User: The target is the Sm-like protein LSM3B: MSGEEEATVREPLDLIRLSLDERIYVKLRSDRELRGKLHAFDQHLNMILGDVEETITTVEIDDETYEEIVRTTKRTIEFLFVRGDGVILVSPPLRTAA

The starting binder is this nanobody: QVQLVESGGGLVQPGGSLRLSCAASGFTFSEYAIYWVRQPPGKGLEWVSGIEPDGGDKIYADSVEGRFTIIRDNDKKMVYLQMTSLKTEDTAVYYCAKGEDYGGVAKLRYEGQGTQVTVSS

Predicted starting complex, target first:
């Protein structure tokens, strides 16, 4: 069929492109998770996020009980630039449910 | 004492062009990405553009892509925003920002007074 092959492309960047100007979830290689509005990205997953909610999770071992203690810290940041080489996972929001 | 001083704003008609400048001092300019953000009247800040330290990769907000060009000159410690095909929606105070290391990502830091761009007939 003439010219239709572009309509069926299923590359990961196509899904991220659909999330422009929407809030997305980004998991970084550190203990840091980000939720923010995707302002821009490139083919290497370098991204500009806005109105970012940053969640940092740390796990400590209690010296007396040897149990894990989980701590989370949340912060808001107006704009972040995220290098693609630091990204483990990018997840779009539940945009298709509507 | 990081300093970023914006200039080049003005009044221009729709469809016109302006070139904004950002003069940097107080840090090793060539090691940091530089960004433009803007604040339209009565609204919050909007991200506009960014350029990596060596000038290789450039990135733009969808609303300005194809109309704005970011350029850096590391020898002169300058970043420019060449704006063309200006629209009334581009009316804002424009700030340049330095990418500041923040746990493996860059947080945008803006210090200047900004430069006013007004697009009006």
């Amino acid at each position: 069929m003439s010219g239709e092959e572009e309509a069926t492309v299923r590359e990961p960047l196509d899904l991220i492109r659909l999330s422009l100007d929407e809030r997305i979830y980004v998991k970084l290689r550190s203990d840091r998770e980000l939720r923010g509005k995707l302002h821009a990205f490139d083919q290497h997953l370098n991204m500009i996020l806005g109105d970012v909610e940053e969640t940092i999770t740390t796990v400590e071992i209690d010296d007396e009980t040897y149990e894990e203690i989980v701590r989370t810290t949340k912060r808001t940041i107006e704009f972040l630039f995220v290098r693609g080489d630091g990204v483990i996972l990018v997840s779009p929001p539940l945009r298709t449910a509507a | 004492q990081v300093q970023l001083v914006e200039s080049g704003g003005g009044l221009v008609q729709p469809g016109g062009s302006l070139r904004l400048s950002c003069a940097a001092s107080g840090f090793t300019f060539s090691e940091y990405a530089i960004y433009w953000v803007r604040q339209p009247p009565g609204k919050g800040l909007e991200w506009v553009s960014g350029i990596e330290p060596d000038g290789g990769d450039k990135i733009y907000a969808d609303s300005v892509e194809g109309r704005f060009t970011i350029i850096r000159d590391n020898d002169k410690k300058m970043v420019y925003l060449q704006m063309t095909s200006l629209k009334t929606e581009d009316t804002a105070v424009y700030y340049c920002a330095k990418g500041e290391d923040y746990g493996g990502v860059a947080k945008l830091r803006y210090e200047g007074q900004g430069t006013q761009v007004t697009v009006s007939s």

Where do they meet?

Advisor: The structures and outcomes here are all computed predictions, with no assay behind them. The binder's CDR3 loop runs along a target strand, with binder Ala106 and Leu108 making backbone hydrogen bonds to target Phe81 and Phe79. Binder Tyr35, Val37, Leu45 and Trp47 cover the hydrophobic patch formed by those phenylalanines and target Ile48. Charged target residues, including Arg32, Glu54 and Glu78, border the site.

User: What does G104Y do in CDR3?

Advisor: Predicted affinity increases greatly. Binder Gly104 only grazes target Arg32, whereas Tyr104 rests against target Arg29, Ser30, Asp85 and Gly86 and forms a backbone hydrogen bond with Arg83. The ring probably fills vacant surface, outweighing some contacts lost by binder Trp47 and Tyr102. This mutant becomes the running best.

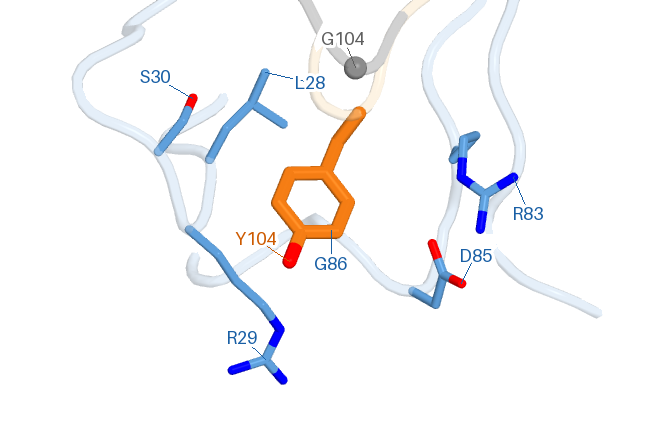
G104Y, with the old residue in gray, the new in orange, and target residues including Arg29, Ser30, Arg83 and Asp85 in blue. Here and below, any dashes link polar atoms that lie close in one sampled model; the text goes by what most predictions agree on, which may be fewer bonds.

User: And adding A106T?

Advisor: It is predicted to be harmful. Thr106 keeps alanine's contacts with target Phe81, but binder Leu108 loses its backbone bond to target Phe79, and binder Tyr35 leaves target Ile48. A branched side chain may distort the strand pairing.

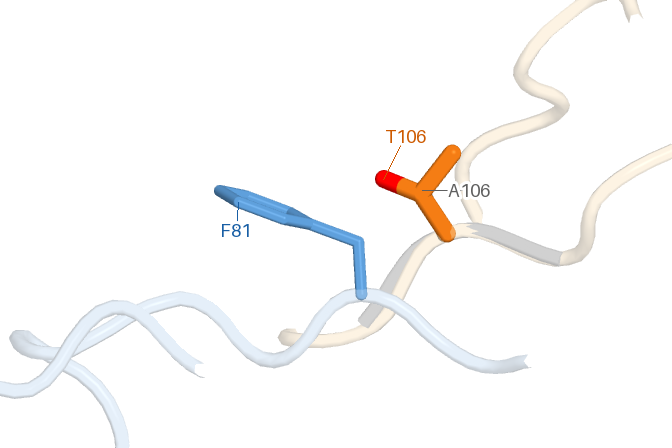
A106T beside target Phe81.

User: What about Y102I?

Advisor: Predicted affinity decreases. Binder Tyr102 lies against target Arg32 and hydrogen-bonds to Glu54 and Arg75. Isoleucine, shorter and without a hydroxyl, only brushes the arginines and seems poorly suited to this charged patch.

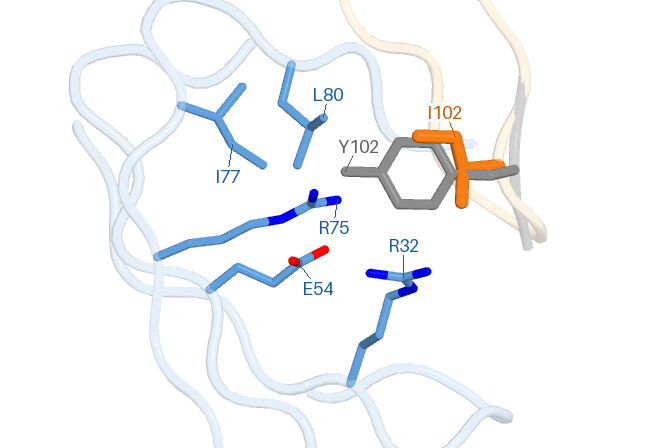
Y102I near target Arg32, Glu54 and Arg75.

User: How does G103E+L108I fare?

Advisor: The pair is predicted to be harmless, with no gain, and is not kept. Binder Glu103 reaches target Ser30, where glycine had no stable contact, and Ile108 holds target Phe79 as leucine did. Binder Tyr110 loses its hydrogen bond to target Glu78, so small effects may cancel.

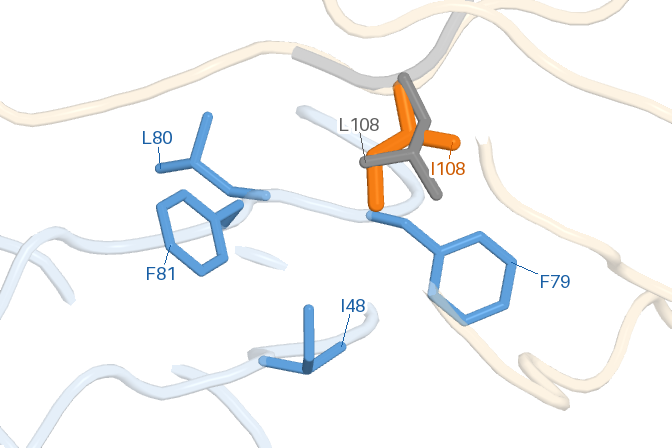
L108I among target Ile48, Phe79, Leu80 and Phe81.

User: What happens with Y104W+V105D?

Advisor: Predicted affinity decreases sharply, and no reliable bound structure emerges. Binder Val105 had rested on target Leu80 and Val82, where a charge could be costly to bury. Tryptophan might also be too large for the Tyr104 site, but the two effects cannot be separated.

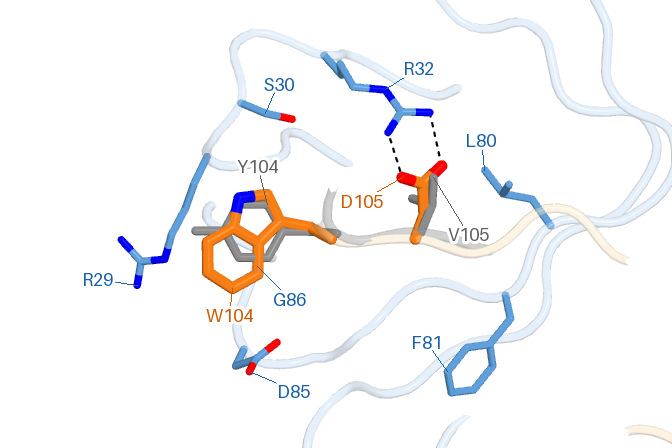
Y104W+V105D, with target Arg29, Ser30, Leu80 and Asp85.

User: And E52F+V105N?

Advisor: This mutant is predicted to be very harmful. In CDR2, binder Phe52 gains a contact with target Phe81 that glutamate lacked. Asn105 keeps valine's contacts with target Leu80 and Val82 and adds a hydrogen bond to the Arg83 backbone. These gains do not explain the decline, though burying a polar amide may contribute.

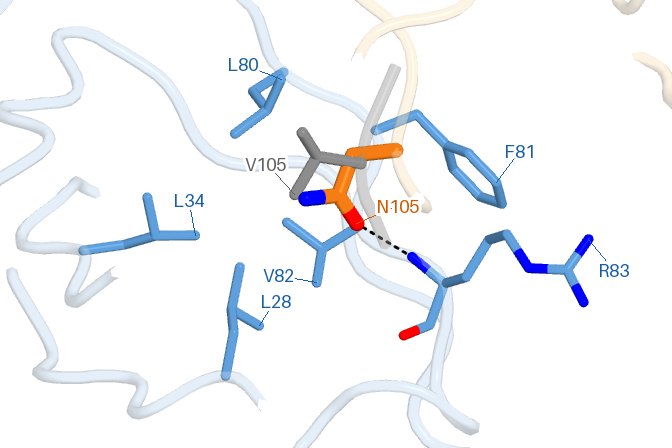
V105N near target Leu80, Val82 and Arg83.

User: What does Y104R do?

Advisor: Predicted affinity decreases steeply. Binder Arg104 retains the backbone bond to target Arg83 and the contact with Gly86, and forms a salt bridge with Asp85. However, tyrosine's packing against target Arg29 and Ser30 is gone, suggesting that the ring's coverage is worth more than a charge pair.

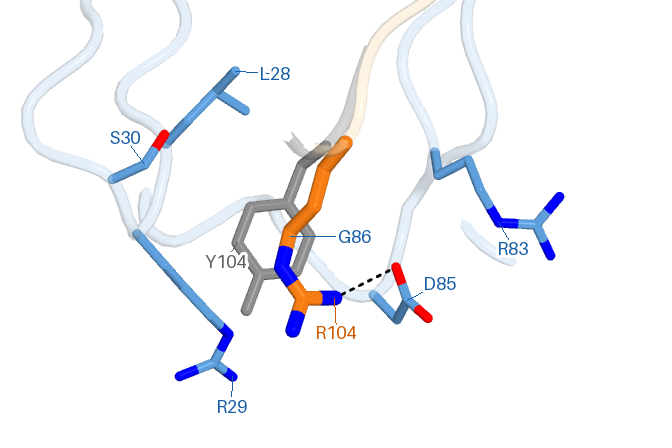
Y104R with target Arg29, Ser30, Arg83 and Asp85.

User: How about Y102G+Y110H?

Advisor: It is predicted to be helpful, and both replacements join G104Y in the running best. Binder Gly102 gives up tyrosine's contacts with target Arg32, Glu54 and Arg75, while His110 preserves the hydrogen bond to target Glu78.

The binder also shifts. Its Tyr35 trades target Ile48 for Arg83, its Trp47 leaves target Ala40 and gains Asp42 and Asn46, and its Val37 leaves target Phe79. Glycine's flexibility may permit this new seating, but neither replacement can be credited alone.

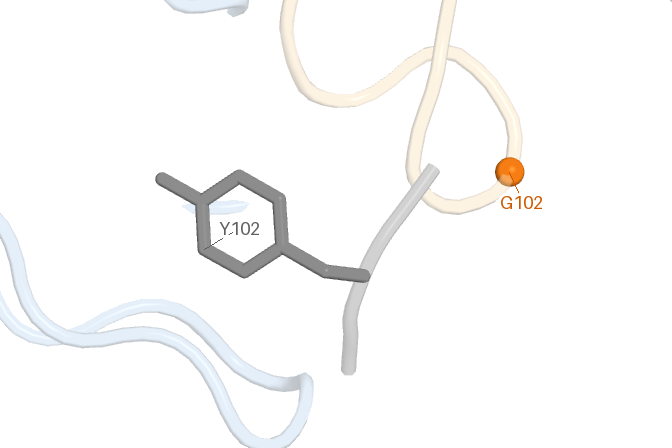
Y102G, with the old binder overlaid on the new pose and no target residue near enough to draw.

User: From there, what does G103W+L108V do?

Advisor: Predicted affinity decreases greatly. Binder Leu108 now touches target Ile48, Phe79, Leu80 and Phe81, but the shorter valine holds only Phe79. Trp103 finds no lasting partner, where glycine skimmed target Arg83. Binder Glu100 also loses its salt bridge to target Arg32, and binder Asp101 its bond to target Ser30. Both thinner packing and a disturbed loop are plausible causes.

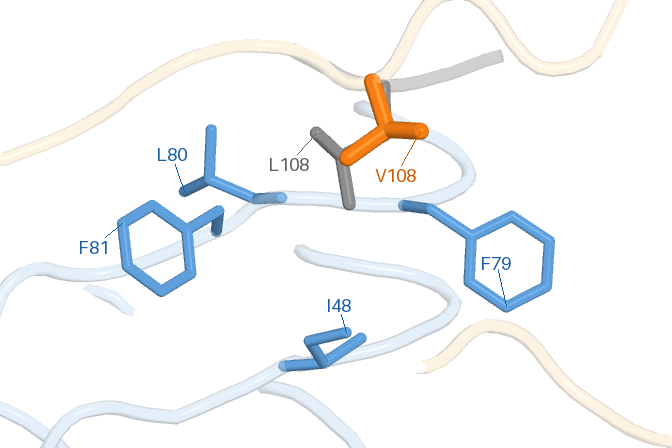
L108V facing target Ile48, Phe79, Leu80 and Phe81.

User: And Y104W+V105E?

Advisor: The combination is predicted to be very harmful, leaving the binder without a dependable placement. Binder Tyr104 had packed against target Arg29 and Gly86, and Val105 against target Leu80. As before, tryptophan arrives together with an acid, so either could be responsible.

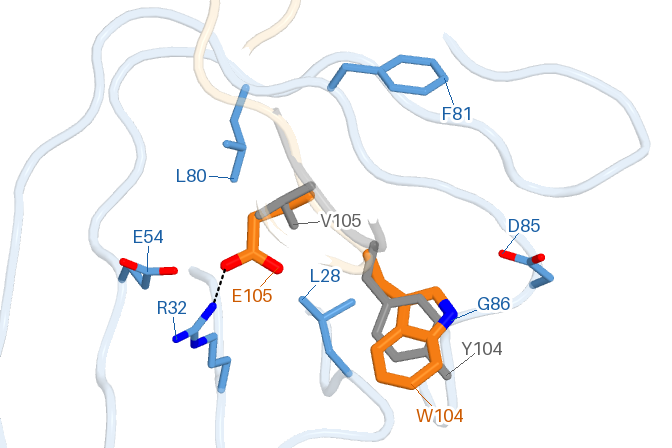
Y104W+V105E, with target Arg32, Leu80, Asp85 and Gly86.

User: What about Y35Q+L108P?

Advisor: Predicted affinity decreases drastically, and the complex cannot be modelled with confidence. Proline lacks the amide hydrogen used in strand pairing, so it may break binder Leu108's link to target Phe79. Glutamine removes the binder's Tyr35 ring from target Phe81 and Arg83, which could also matter.

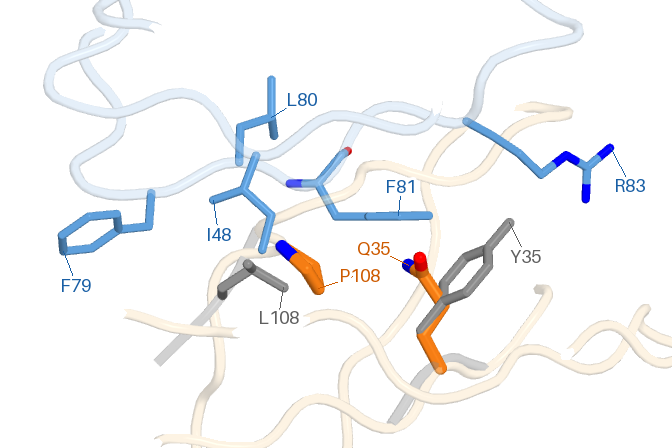
Y35Q+L108P overlaid on the earlier pose, with target Ile48, Phe79, Phe81 and Arg83.

User: How does A106I+H110Y turn out?

Advisor: It is predicted to be strongly harmful, with no trustworthy pose. Both histidine and tyrosine at binder position 110 can bond to target Glu78, so suspicion falls on Ile106. Like threonine, it may crowd the pairing around target Phe81, although this mutant does not isolate it.

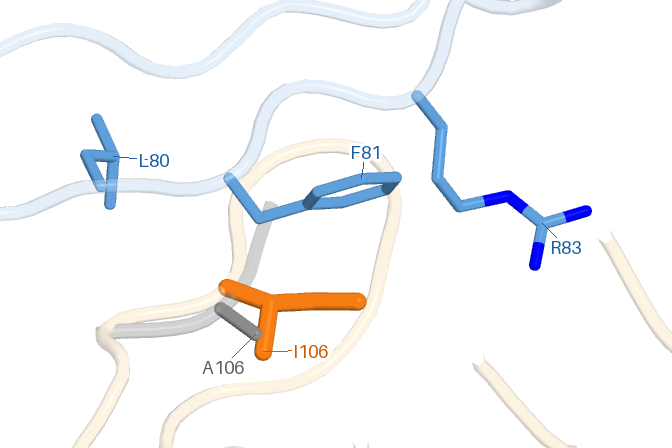
A106I beside target Leu80, Phe81 and Arg83.

User: And E100A+D101R?

Advisor: Predicted affinity decreases severely, and the binding geometry becomes uncertain. Binder Glu100 had formed salt bridges with target Arg32 and Arg75, while Asp101 paired with target Arg32 and hydrogen-bonded to Ser30. Removing both acids and adding a positive charge probably turns attraction into repulsion.

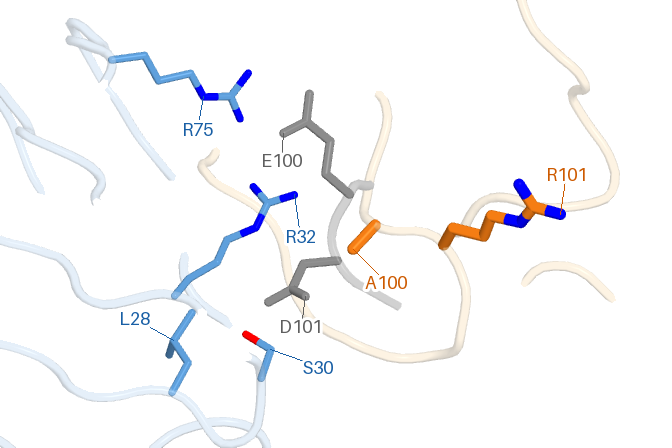
E100A+D101R overlaid on the earlier pose, with target Ser30, Arg32 and Arg75.

User: What does R109K do?

Advisor: It is predicted to be harmless, and the running best stays as it is. Neither arginine nor lysine at this binder position holds a steady target contact, and both are long and positively charged.

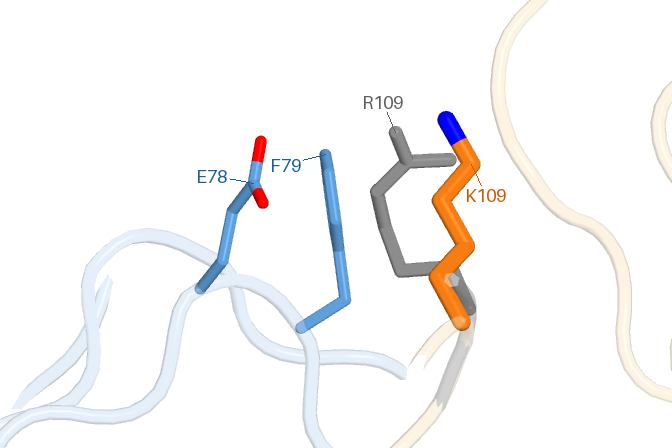
R109K near target Glu78 and Phe79.

User: What about E100Y?

Advisor: Predicted affinity is essentially unchanged, so binder Glu100 stays. Tyrosine gives up the salt bridges but lies against target Arg32 and Leu80 and hydrogen-bonds to Glu54 and Arg75. Binder Val105 also gains target Val82. These contacts appear to compensate for the lost charge.

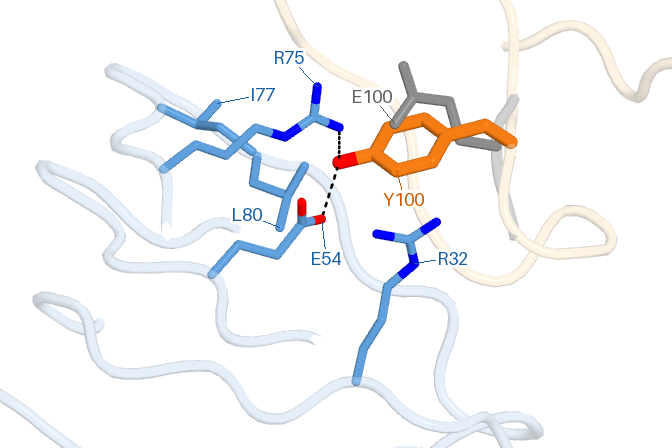
E100Y among target Arg32, Glu54, Arg75 and Leu80.

User: And H110K?

Advisor: This replacement is predicted to be very harmful. Binder His110 hydrogen-bonds to target Glu78, but lysine finds no stable partner despite its complementary charge. Binder Asp101 also loses its bond to target Ser30 and its packing on Arg32. Contacts gained by binder Trp47 and Val105 apparently cannot make up for this.

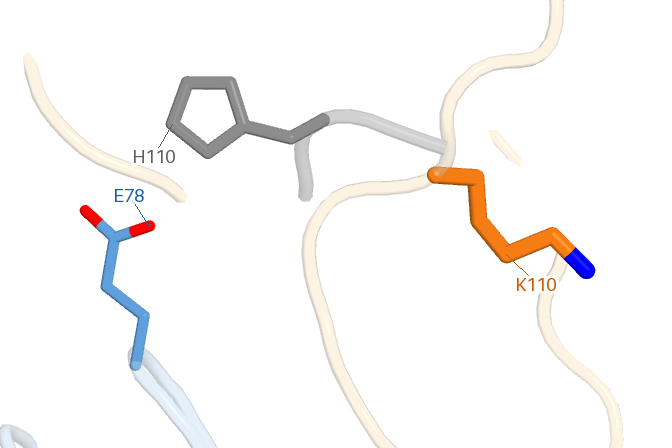
H110K beside target Glu78.

User: How does R109T fare?

Advisor: Predicted affinity decreases greatly. Neither residue steadily touches the target, yet binder Asp101 loses its hold on target Ser30 and Arg32, salt bridge included, even as binder Tyr104 and Val105 gain packing. Since lysine is tolerated, a long, positive side chain here may support the loop's shape.

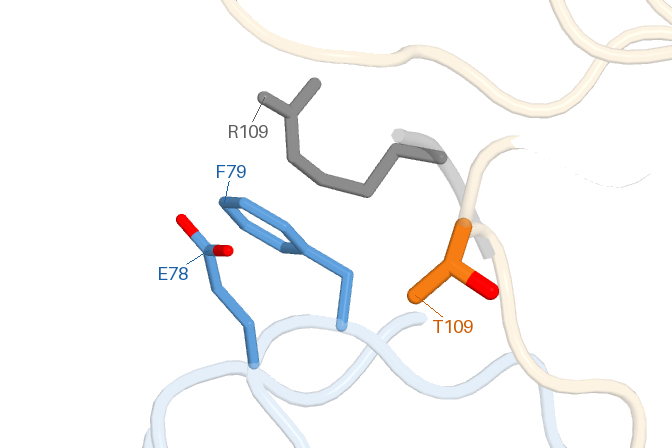
R109T near target Glu78 and Phe79.

User: What happens with A106L+R109I?

Advisor: It is predicted to be highly harmful, and no convincing complex forms. Leucine adds bulk where binder Ala106 pairs with target Phe81, while isoleucine removes the charge at binder position 109. Either could unsettle the loop.

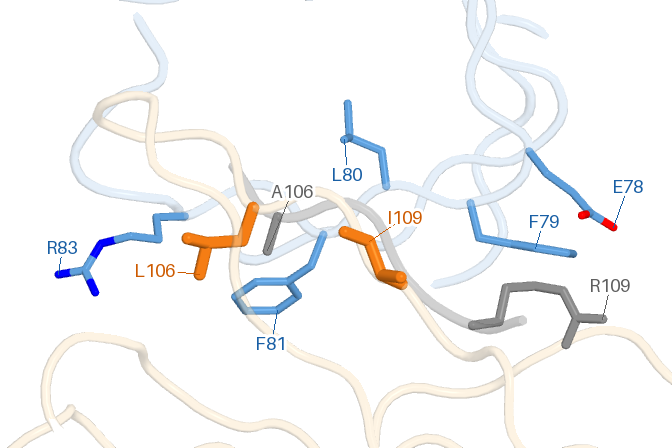
A106L+R109I along target Glu78, Phe79, Leu80 and Phe81.

User: Which design is best overall?

Advisor: The one carrying Y102G+G104Y+Y110H, with a confidently modelled interface and predicted affinity far above the start: QVQLVESGGGLVQPGGSLRLSCAASGFTFSEYAIYWVRQPPGKGLEWVSGIEPDGGDKIYADSVEGRFTIIRDNDKKMVYLQMTSLKTEDTAVYYCAKGEDGGYVAKLRHEGQGTQVTVSS

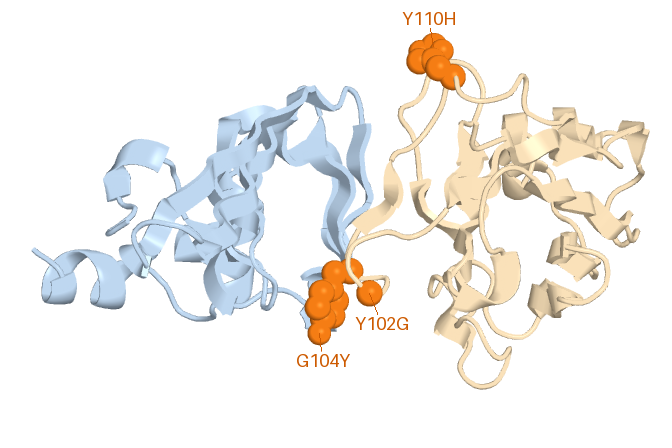
The whole final complex, with the target pale blue, the binder pale orange, and side chains that differ from the start as orange spheres.

User: What does this target want from a binder?

Advisor: The predictions favor a CDR3 whose backbone pairs with target Phe79, Phe81 and Arg83 through binder positions 108, 106 and 104. Tyrosine at 104 gives the clearest gain. Small alanine suits 106, and hydrophobic valine appears to suit 105. Leucine at 108 covers the hydrophobic patch alongside binder Tyr35, Leu45 and Trp47, with isoleucine tolerated in the earlier pose.

Around that core, they favor acids at binder 100 and 101 facing the target's Arg32 and Arg75 patch, though tyrosine also serves at 100. Binder 109 does best with arginine or lysine, and Gly102 is favored together with His110, which bonds to target Glu78.

They disfavor arginine at binder 104, isoleucine at 102, extra bulk at 106, threonine at 109 and lysine at 110. Polar or acidic residues at 105, valine or proline at 108, and loss of both acids also look unfavorable, though that evidence comes only from paired replacements.